# Varying a nanobody against a DsrE/DsrF-like family protein

The target is a DsrE/DsrF-like family protein, or possibly one domain of it: MVDNYRTDELVVVWTSADREVALKMVFMYTLNSRLKGWWDNVTLIIWGPSAKLLPEDAELREQISKMKDAGVKLIACKACADMYGVSSDLEKLGVEVIYVGTMFTNYLKENYKVITI

The starting binder is a nanobody of 126 residues: EVQLVESGGGVVQPGGSLRLSCAASGFTISRDAMSWYRQAAGIERELIASINPRGRTDYVDSVKGRFTISRDNSENTMYLQMNSLRAEDTGLYYCAKFVLDDGEDDDNTLNARIVWGQGTLVTVSS

Here is the predicted structure of the unmutated complex.
Amino acid sequence: MVDNYRTDELVVVWTSADREVALKMVFMYTLNSRLKGWWDNVTLIIWGPSAKLLPEDAELREQISKMKDAGVKLIACKACADMYGVSSDLEKLGVEVIYVGTMFTNYLKENYKVITI
Amino acid sequence: EVQLVESGGGVVQPGGSLRLSCAASGFTISRDAMSWYRQAAGIERELIASINPRGRTDYVDSVKGRFTISRDNSENTMYLQMNSLRAEDTGLYYCAKFVLDDGEDDDNTLNARIVWGQGTLVTVSS
């Protein structure tokens, strides 16, 4: 029996600290996926060095604001955000800062479409 | 040029209903994602409902089950049906869409911008 409700959901894990990777792949695909209806639900998980990069860069913050306005679910790893001291900065951007390990494991075990960059 | 004009706002008692309209010009409403936002006094605009090109809808929790977004492609118009209205629903309601650069590069969303209508006021009071 094909379980097709997960074929309409995309989880993007953004880890890279390279701002060009953020702008030219992660943000471009994530926003397009939502705006073009390629995926019904799009979640962006900001995990690792990307969490440090995001609050430091005005252009990246502007793109995150667009993704929030487009209805992308924005989540960041609390452990990483706390270690970098950026949890409050991320929350002010509309990013939900939570522990993501169990949630991410469930995505993988439940056959969600997950990409990591 | 993309233009959006909201209408249908007004004064209604708690528990009442209103239907907002968003007349679109400069694009075909069925081919892009569109959204409704609201702005209460003293706070930022918040996304409350969206509809994608395939007709799938999404709502924030505070309006789920009470508000319905829809569109009429023949009239190039999007609607927001608001039922069971509460005092906290009072605010200025905007329809919105992202405008991409000309269609030469559909993958280039870095310069995408949001276009708003002028807003239509909804007041829920007894």
């Amino acid at each position: 029996m094909v379980d097709n409700y997960r074929t309409d959901e995309l989880v993007v894990v953004w880890t890279s600290a390279d701002r060009e990777v953020a702008l030219k792949m992660v943000f471009m695909y994530t926003l397009n996926s939502r705006l073009k209806g390629w995926w019904d639900n799009v979640t962006l998980i900001i995990w690792g060095p990307s969490a440090k990069l995001l609050p430091e860069d005005a252009e990246l913050r502007e793109q995150i604001s667009k993704m929030k306005d487009a209805g992308v679910k924005l989540i960041a790893c609390k452990a990483c955000a706390d270690m970098y001291g950026v949890s409050s900065d991320l929350e002010k951007l509309g990013v939900e800062v939570i522990y993501v390990g169990t949630m991410f494991t469930n995505y993988l075990k439940e056959n969600y479409k997950v990409i990591t960059i | 040029e993309v233009q959006l004009v909201e209408s249908g706002g007004g004064v209604v008692q708690p528990g009442g209903s209103l239907r907002l309209s968003c007349a679109a010009s400069g694009f075909t409403i069925s081919r892009d994602a569109m959204s409704w936002y609201r702005q209460a006094a003293g706070i930022e605009r918040e996304l409350i409902a969206s509809i994608n090109p395939r007709g799938r809808t999404d709502y924030v929790d505070s309006v789920k089950g009470r508000f319905t977004i829809s569109r009429d492609n023949s009239e190039n118009t999007m609607y927001l049906q608001m039922n069971s209205l509460r005092a906290e629903d009072t605010g200025l309601y905007y329809c919105a869409k992202f405008v991409l650069d000309d269609g030469e590069d559909d993958d280039n969303t870095l310069n995408a911008r949001i276009v708003w209508g002028q807003g239509t006021l909804v007041t829920v009071s007894s």

Residues are numbered sequentially along each chain, not by an antibody scheme. All structures and shifts in binding described here come from computation, not from experiment.

The site is mostly helical. The target's L23, M28, L31 and L35 offer nonpolar surface among the polar N32, R34 and K36, and another helical stretch supplies Q63, K66, D69 and A70. Loops add G37 and the acidic D8 and D40.

In the starting model, the nanobody's CDR3 lies across the helices, where its F98, T109 and L110 pack. CDR2 meets the target's R34 and the loop around G37 and D40, while A33 of CDR1 rests on target L35. Each step makes one change to the nanobody and is compared with the baseline, the best design up to that point.

## Step 1: N to K at position 52

Changing N to K at position 52, in CDR2, gives a design predicted to bind worse. The asparagine sits against the target's G37, whereas the lysine variant cannot be placed reliably on the target. A long, charged side chain may fit poorly so near the loop. The asparagine stays.

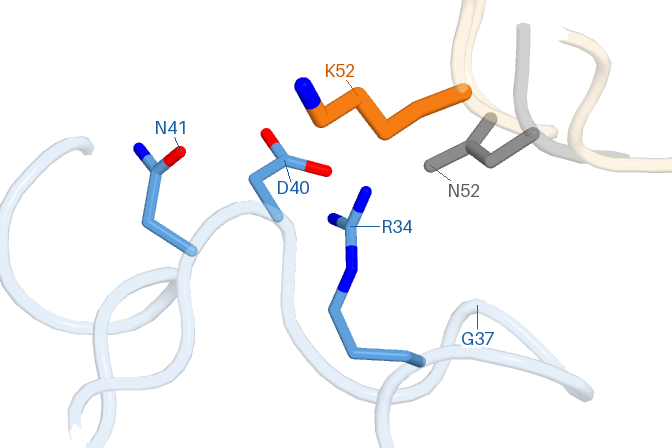
N to K at position 52, with the old side chain in gray, the new one in orange and target R34, G37, D40 and N41 in blue. Dashes in these pictures mark polar contacts in a single prediction; the text follows the consensus of the predictions, so the two can differ.

## Step 2: P to Y at position 53

With P to Y at position 53, the modelled interface deteriorates. This CDR2 proline leans on the target's K36, and the tyrosine variant yields no dependable structure to compare. Proline restrains the backbone and takes little room, so either lost rigidity or added bulk could be responsible. The baseline stands.

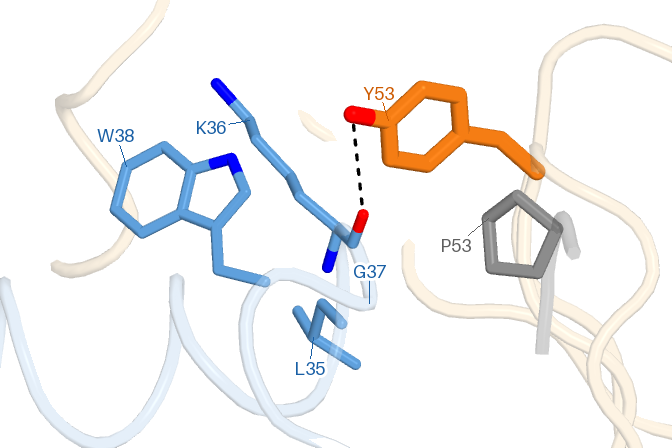
P to Y at position 53, beside target L35, K36, G37 and W38.

## Step 3: N to D at position 52

The variant with N to D at position 52 is expected to be a weaker binder and is dropped. Its placement is too uncertain to say what becomes of the contact with target G37. Aspartate is close to asparagine in size, so this result and the lysine one together suggest that charge of either sign is unwelcome here.

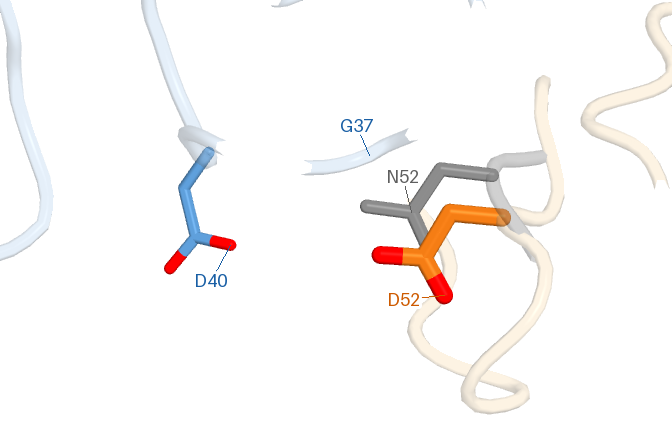
N to D at position 52, with target G37 and D40.

## Step 4: F to W at position 98

Changing F to W at position 98, in CDR3, leaves predicted binding about the same. Both rings pack against the target's L35, K66, D69 and A70, bridging the helical stretches. The patch seems to accommodate the larger ring without rewarding it, and phenylalanine is retained.

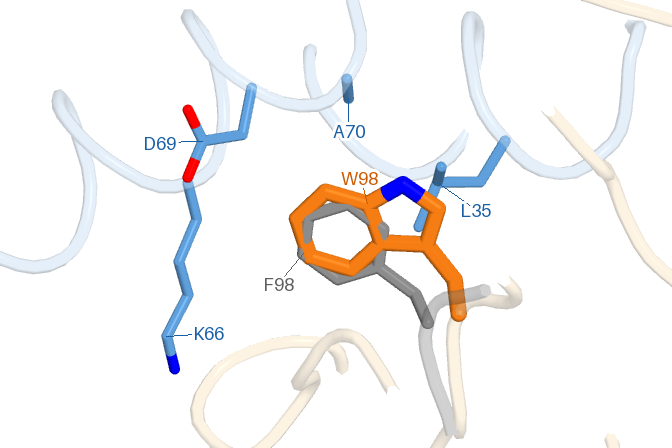
F to W at position 98, among target L35, K66, D69 and A70.

## Step 5: D to Y at position 32

With D to Y at position 32, in CDR1, the modelled interface improves greatly. The aspartate has no consistent partner on the target, but the tyrosine packs against K36. A lysine has a long hydrocarbon stem beneath its charge, which plausibly suits a flat ring.

Other contacts shift too. The binder's A33 moves from target L35 to R34, its P53 moves from target K36 to G37, and its N52 leaves G37. Binder D107 also gains a salt bridge to target K36, so the benefit may extend beyond the ring itself. This design becomes the baseline.

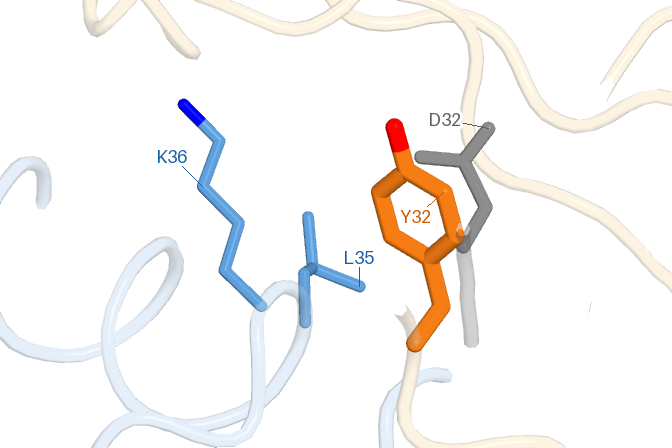
D to Y at position 32, next to target L35 and K36.

## Step 6: R to E at position 31

After a change of R to E at position 31, the nanobody is predicted to bind worse. This CDR1 arginine only grazes the target's L35 and K36, and glutamate just brushes K36. However, the neighbouring binder residue Y32 loses its packing on that lysine, which suggests that reversing the charge does its harm indirectly. Arginine is kept.

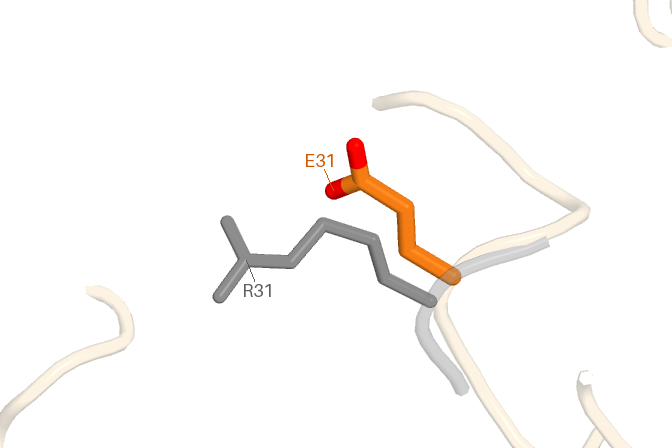
R to E at position 31, with no target residue near enough to be drawn.

## Step 7: N to V at position 52

Changing N to V at position 52 produces what is expected to be a stronger binder. In the current baseline the asparagine hydrogen-bonds to the target's D40, and valine packs against that residue instead. Binder T109 gains packing on target N32, while binder R54 loses a hydrogen bond to the backbone of target G37.

A compact, uncharged side chain appears to suit this spot, although lysine and aspartate were tried before Y32 was present. Valine joins the baseline.

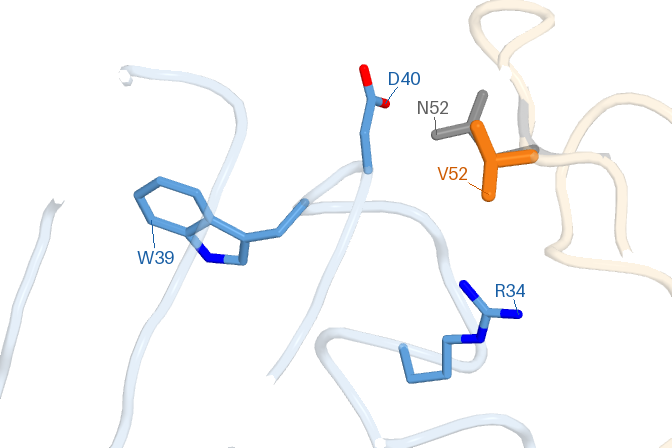
N to V at position 52, near target R34, W39 and D40.

## Step 8: T to V at position 109

The change of T to V at position 109, in CDR3, makes little difference to predicted binding. Threonine packs against the target's L31 and N32. Valine, with a methyl in place of the hydroxyl, does the same and also reaches M28. Binder Y37 gains packing on target D69, but binder E104 loses a backbone hydrogen bond to target K36. These effects may offset each other, and threonine remains.

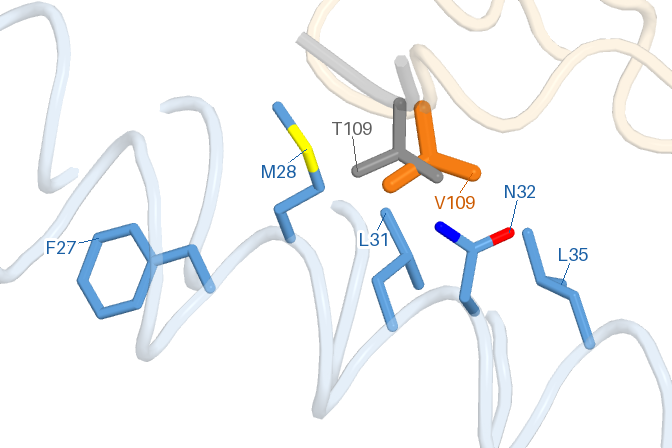
T to V at position 109, facing target F27, M28, L31, N32 and L35.

## Step 9: I to N at position 114

With I to N at position 114, the modelled interface deteriorates sharply. The CDR3 isoleucine rests against the target's D69, while the asparagine variant has no trustworthy bound arrangement. That contact alone hardly explains so large an effect, though the nonpolar side chain might also support the shape of CDR3. Isoleucine stays.

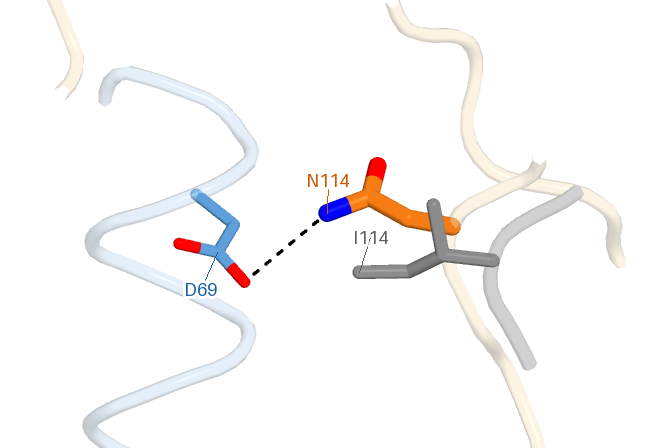
I to N at position 114, alongside target D69.

## Step 10: Y to F at position 32

A nanobody with Y to F at position 32 is predicted to bind about as well as the baseline. Phenylalanine lies against the target's K36 as tyrosine does. Since only the hydroxyl is removed, the ring is probably the part that matters. Tyrosine is carried forward.

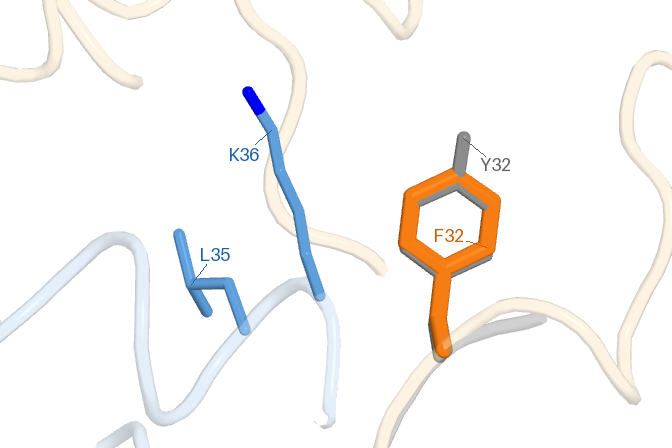
Y to F at position 32, with target L35 and K36.

## Step 11: Y to L at position 32

The variant with Y to L at position 32 is expected to be a much weaker binder and is set aside. Leucine packs against the target's L35 instead of K36, and the binder's A33, V52 and P53 lose their packing on target R34, D40 and G37, respectively.

New contacts from binder Y37, R56 and T109 to target D69, D40 and N32 do not make up the difference. Comparing aspartate, leucine, phenylalanine and tyrosine suggests that nonpolar character is not enough here without an aromatic ring.

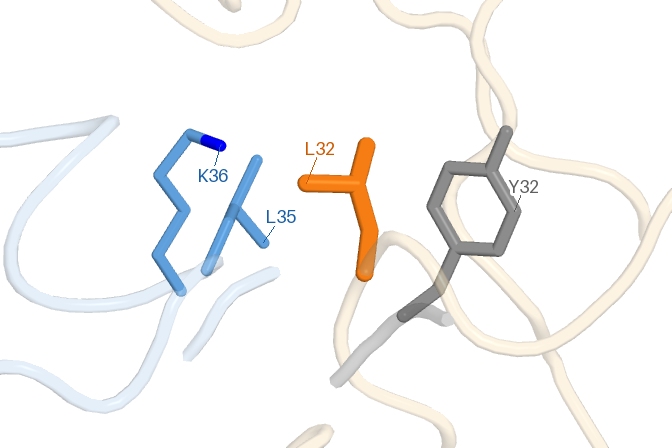
Y to L at position 32, near target L35 and K36, with the old binder laid onto the new pose.

## Step 12: D to Q at position 106

Predicted binding holds steady with D to Q at position 106, in CDR3. Either residue makes a backbone hydrogen bond to the target's K36. Binder D107 loses its salt bridge to that lysine, while binder E44 gains one to target K68. The negative charge at position 106 seems dispensable, but the baseline is unchanged.

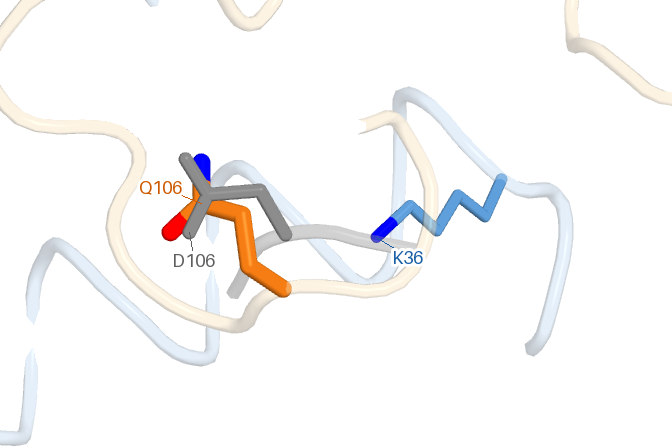
D to Q at position 106, beside target K36.

## Step 13: L to R at position 100

Changing L to R at position 100 leaves the modelled interface about as good as before. The CDR3 leucine only skims the target's N32 and K36, and arginine finds no lasting contact. Binder N108 gains packing on target M28, while binder D106 and D107 lose polar links to target K36 and N32. Those links may be replaceable. Leucine is retained.

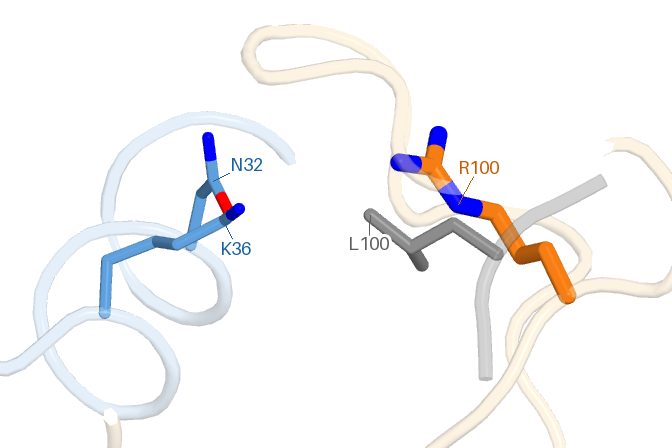
L to R at position 100, with target N32 and K36.

## Step 14: F to M at position 98

With F to M at position 98, the design is predicted to bind far worse. Methionine still touches the target's L35, K66 and D69, but trades A70 for L31. Packing also disappears between binder A33 and target R34, binder T109 and target N32, and binder L110 and target M28. As tryptophan is tolerated, a broad, rigid ring may seat the nanobody in a way that a flexible chain cannot. Phenylalanine stays.

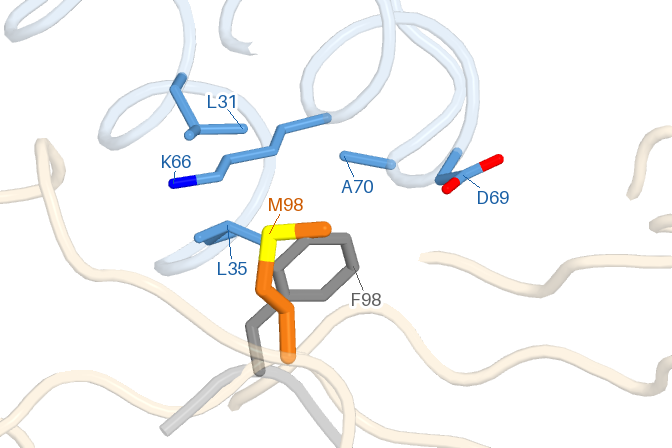
F to M at position 98, among target L31, L35, K66, D69 and A70.

## Step 15: D to S at position 106

On changing D to S at position 106, the modelled interface improves. The residue's backbone hydrogen bond switches from the target's K36 to N32. Binder N108 settles against target M28, and binder D107 gives up its backbone hydrogen bond to target N32 and its salt bridge to K36.

Glutamine also removes the charge yet brings no gain, so serine's small size may be what lets the loop sit better. The M28 contact is unlikely to be the whole reason, since it also appears in step 13. Serine enters the baseline.

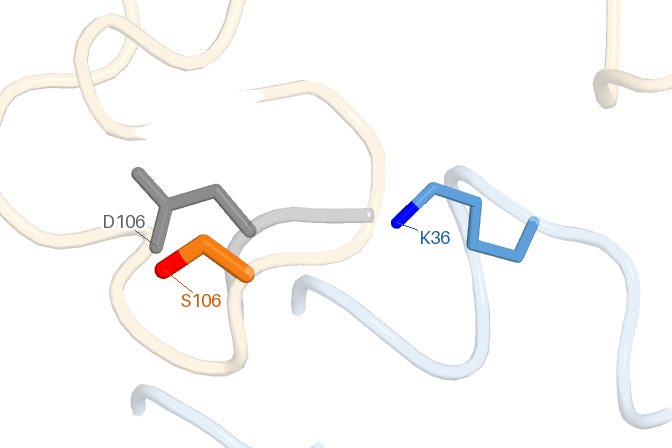
D to S at position 106, next to target K36.

## Step 16: R to N at position 54

Changing R to N at position 54, in CDR2, is expected to give a far weaker binder. Arginine forms a salt bridge with the target's D40, where asparagine offers only a hydrogen bond. The binder also loses the salt bridge from its R56 to target E9 and the packing of its A33 on target R34.

In CDR3, the backbone hydrogen bond of S106 moves from target N32 to K36, and D107 regains its own to N32. The acidic patch probably favors a long, positively charged partner, and arginine is kept.

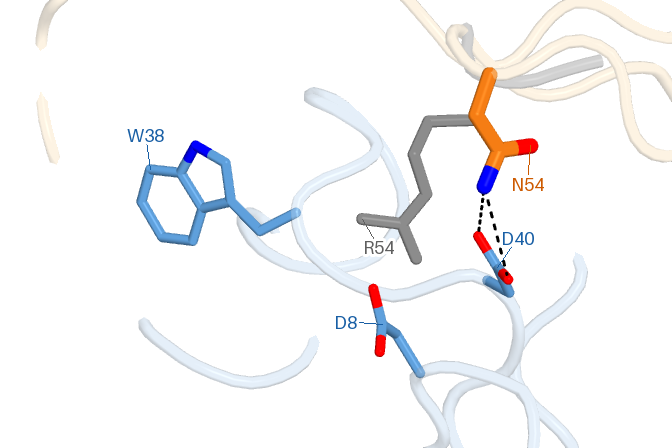
R to N at position 54, near target D8, W38 and D40.

## The resulting design

The best design combines D to Y at position 32, N to V at position 52 and D to S at position 106. It is predicted to bind far better than the starting nanobody, and its interface is modelled with confidence.

Its sequence is: EVQLVESGGGVVQPGGSLRLSCAASGFTISRYAMSWYRQAAGIERELIASIVPRGRTDYVDSVKGRFTISRDNSENTMYLQMNSLRAEDTGLYYCAKFVLDDGEDSDNTLNARIVWGQGTLVTVSS

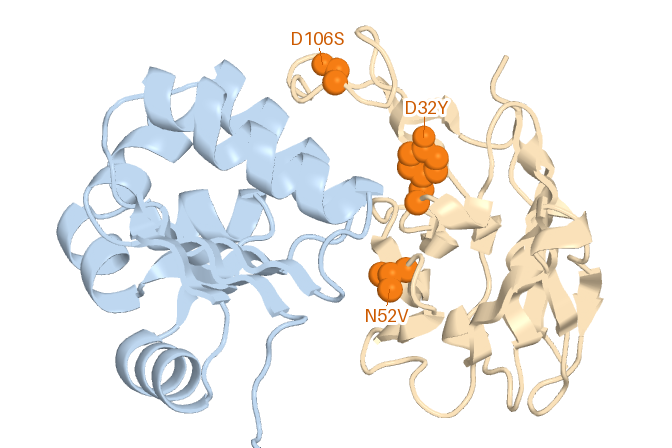
The whole final complex, with the target in pale blue, the binder in pale orange and the side chains that differ from the start as orange spheres.

## What this target wants from a binder

On the helices, the predictions favor aromatic rings: tyrosine or phenylalanine at binder position 32 against target K36, and phenylalanine or tryptophan at position 98 against target L35, K66, D69 and A70. They also favor isoleucine at 114 beside target D69 and a small serine at 106 near target N32, while 109 accepts threonine or valine. Binder L110 packs against target L23, K24, M28 and Q63 in both the starting and final models, although no step tests it.

At the target's acidic edge, the models prefer a compact, uncharged valine at binder position 52, proline at 53 and arginine at 54, which pairs with target D40.

The predictions argue most strongly against leucine at 32, methionine at 98, and asparagine at 54 or 114. They also disfavor aspartate at 32, a charge at 52, tyrosine at 53 and glutamate at 31, where even a residue at the fringe of the interface appears able to unsettle its neighbour's packing.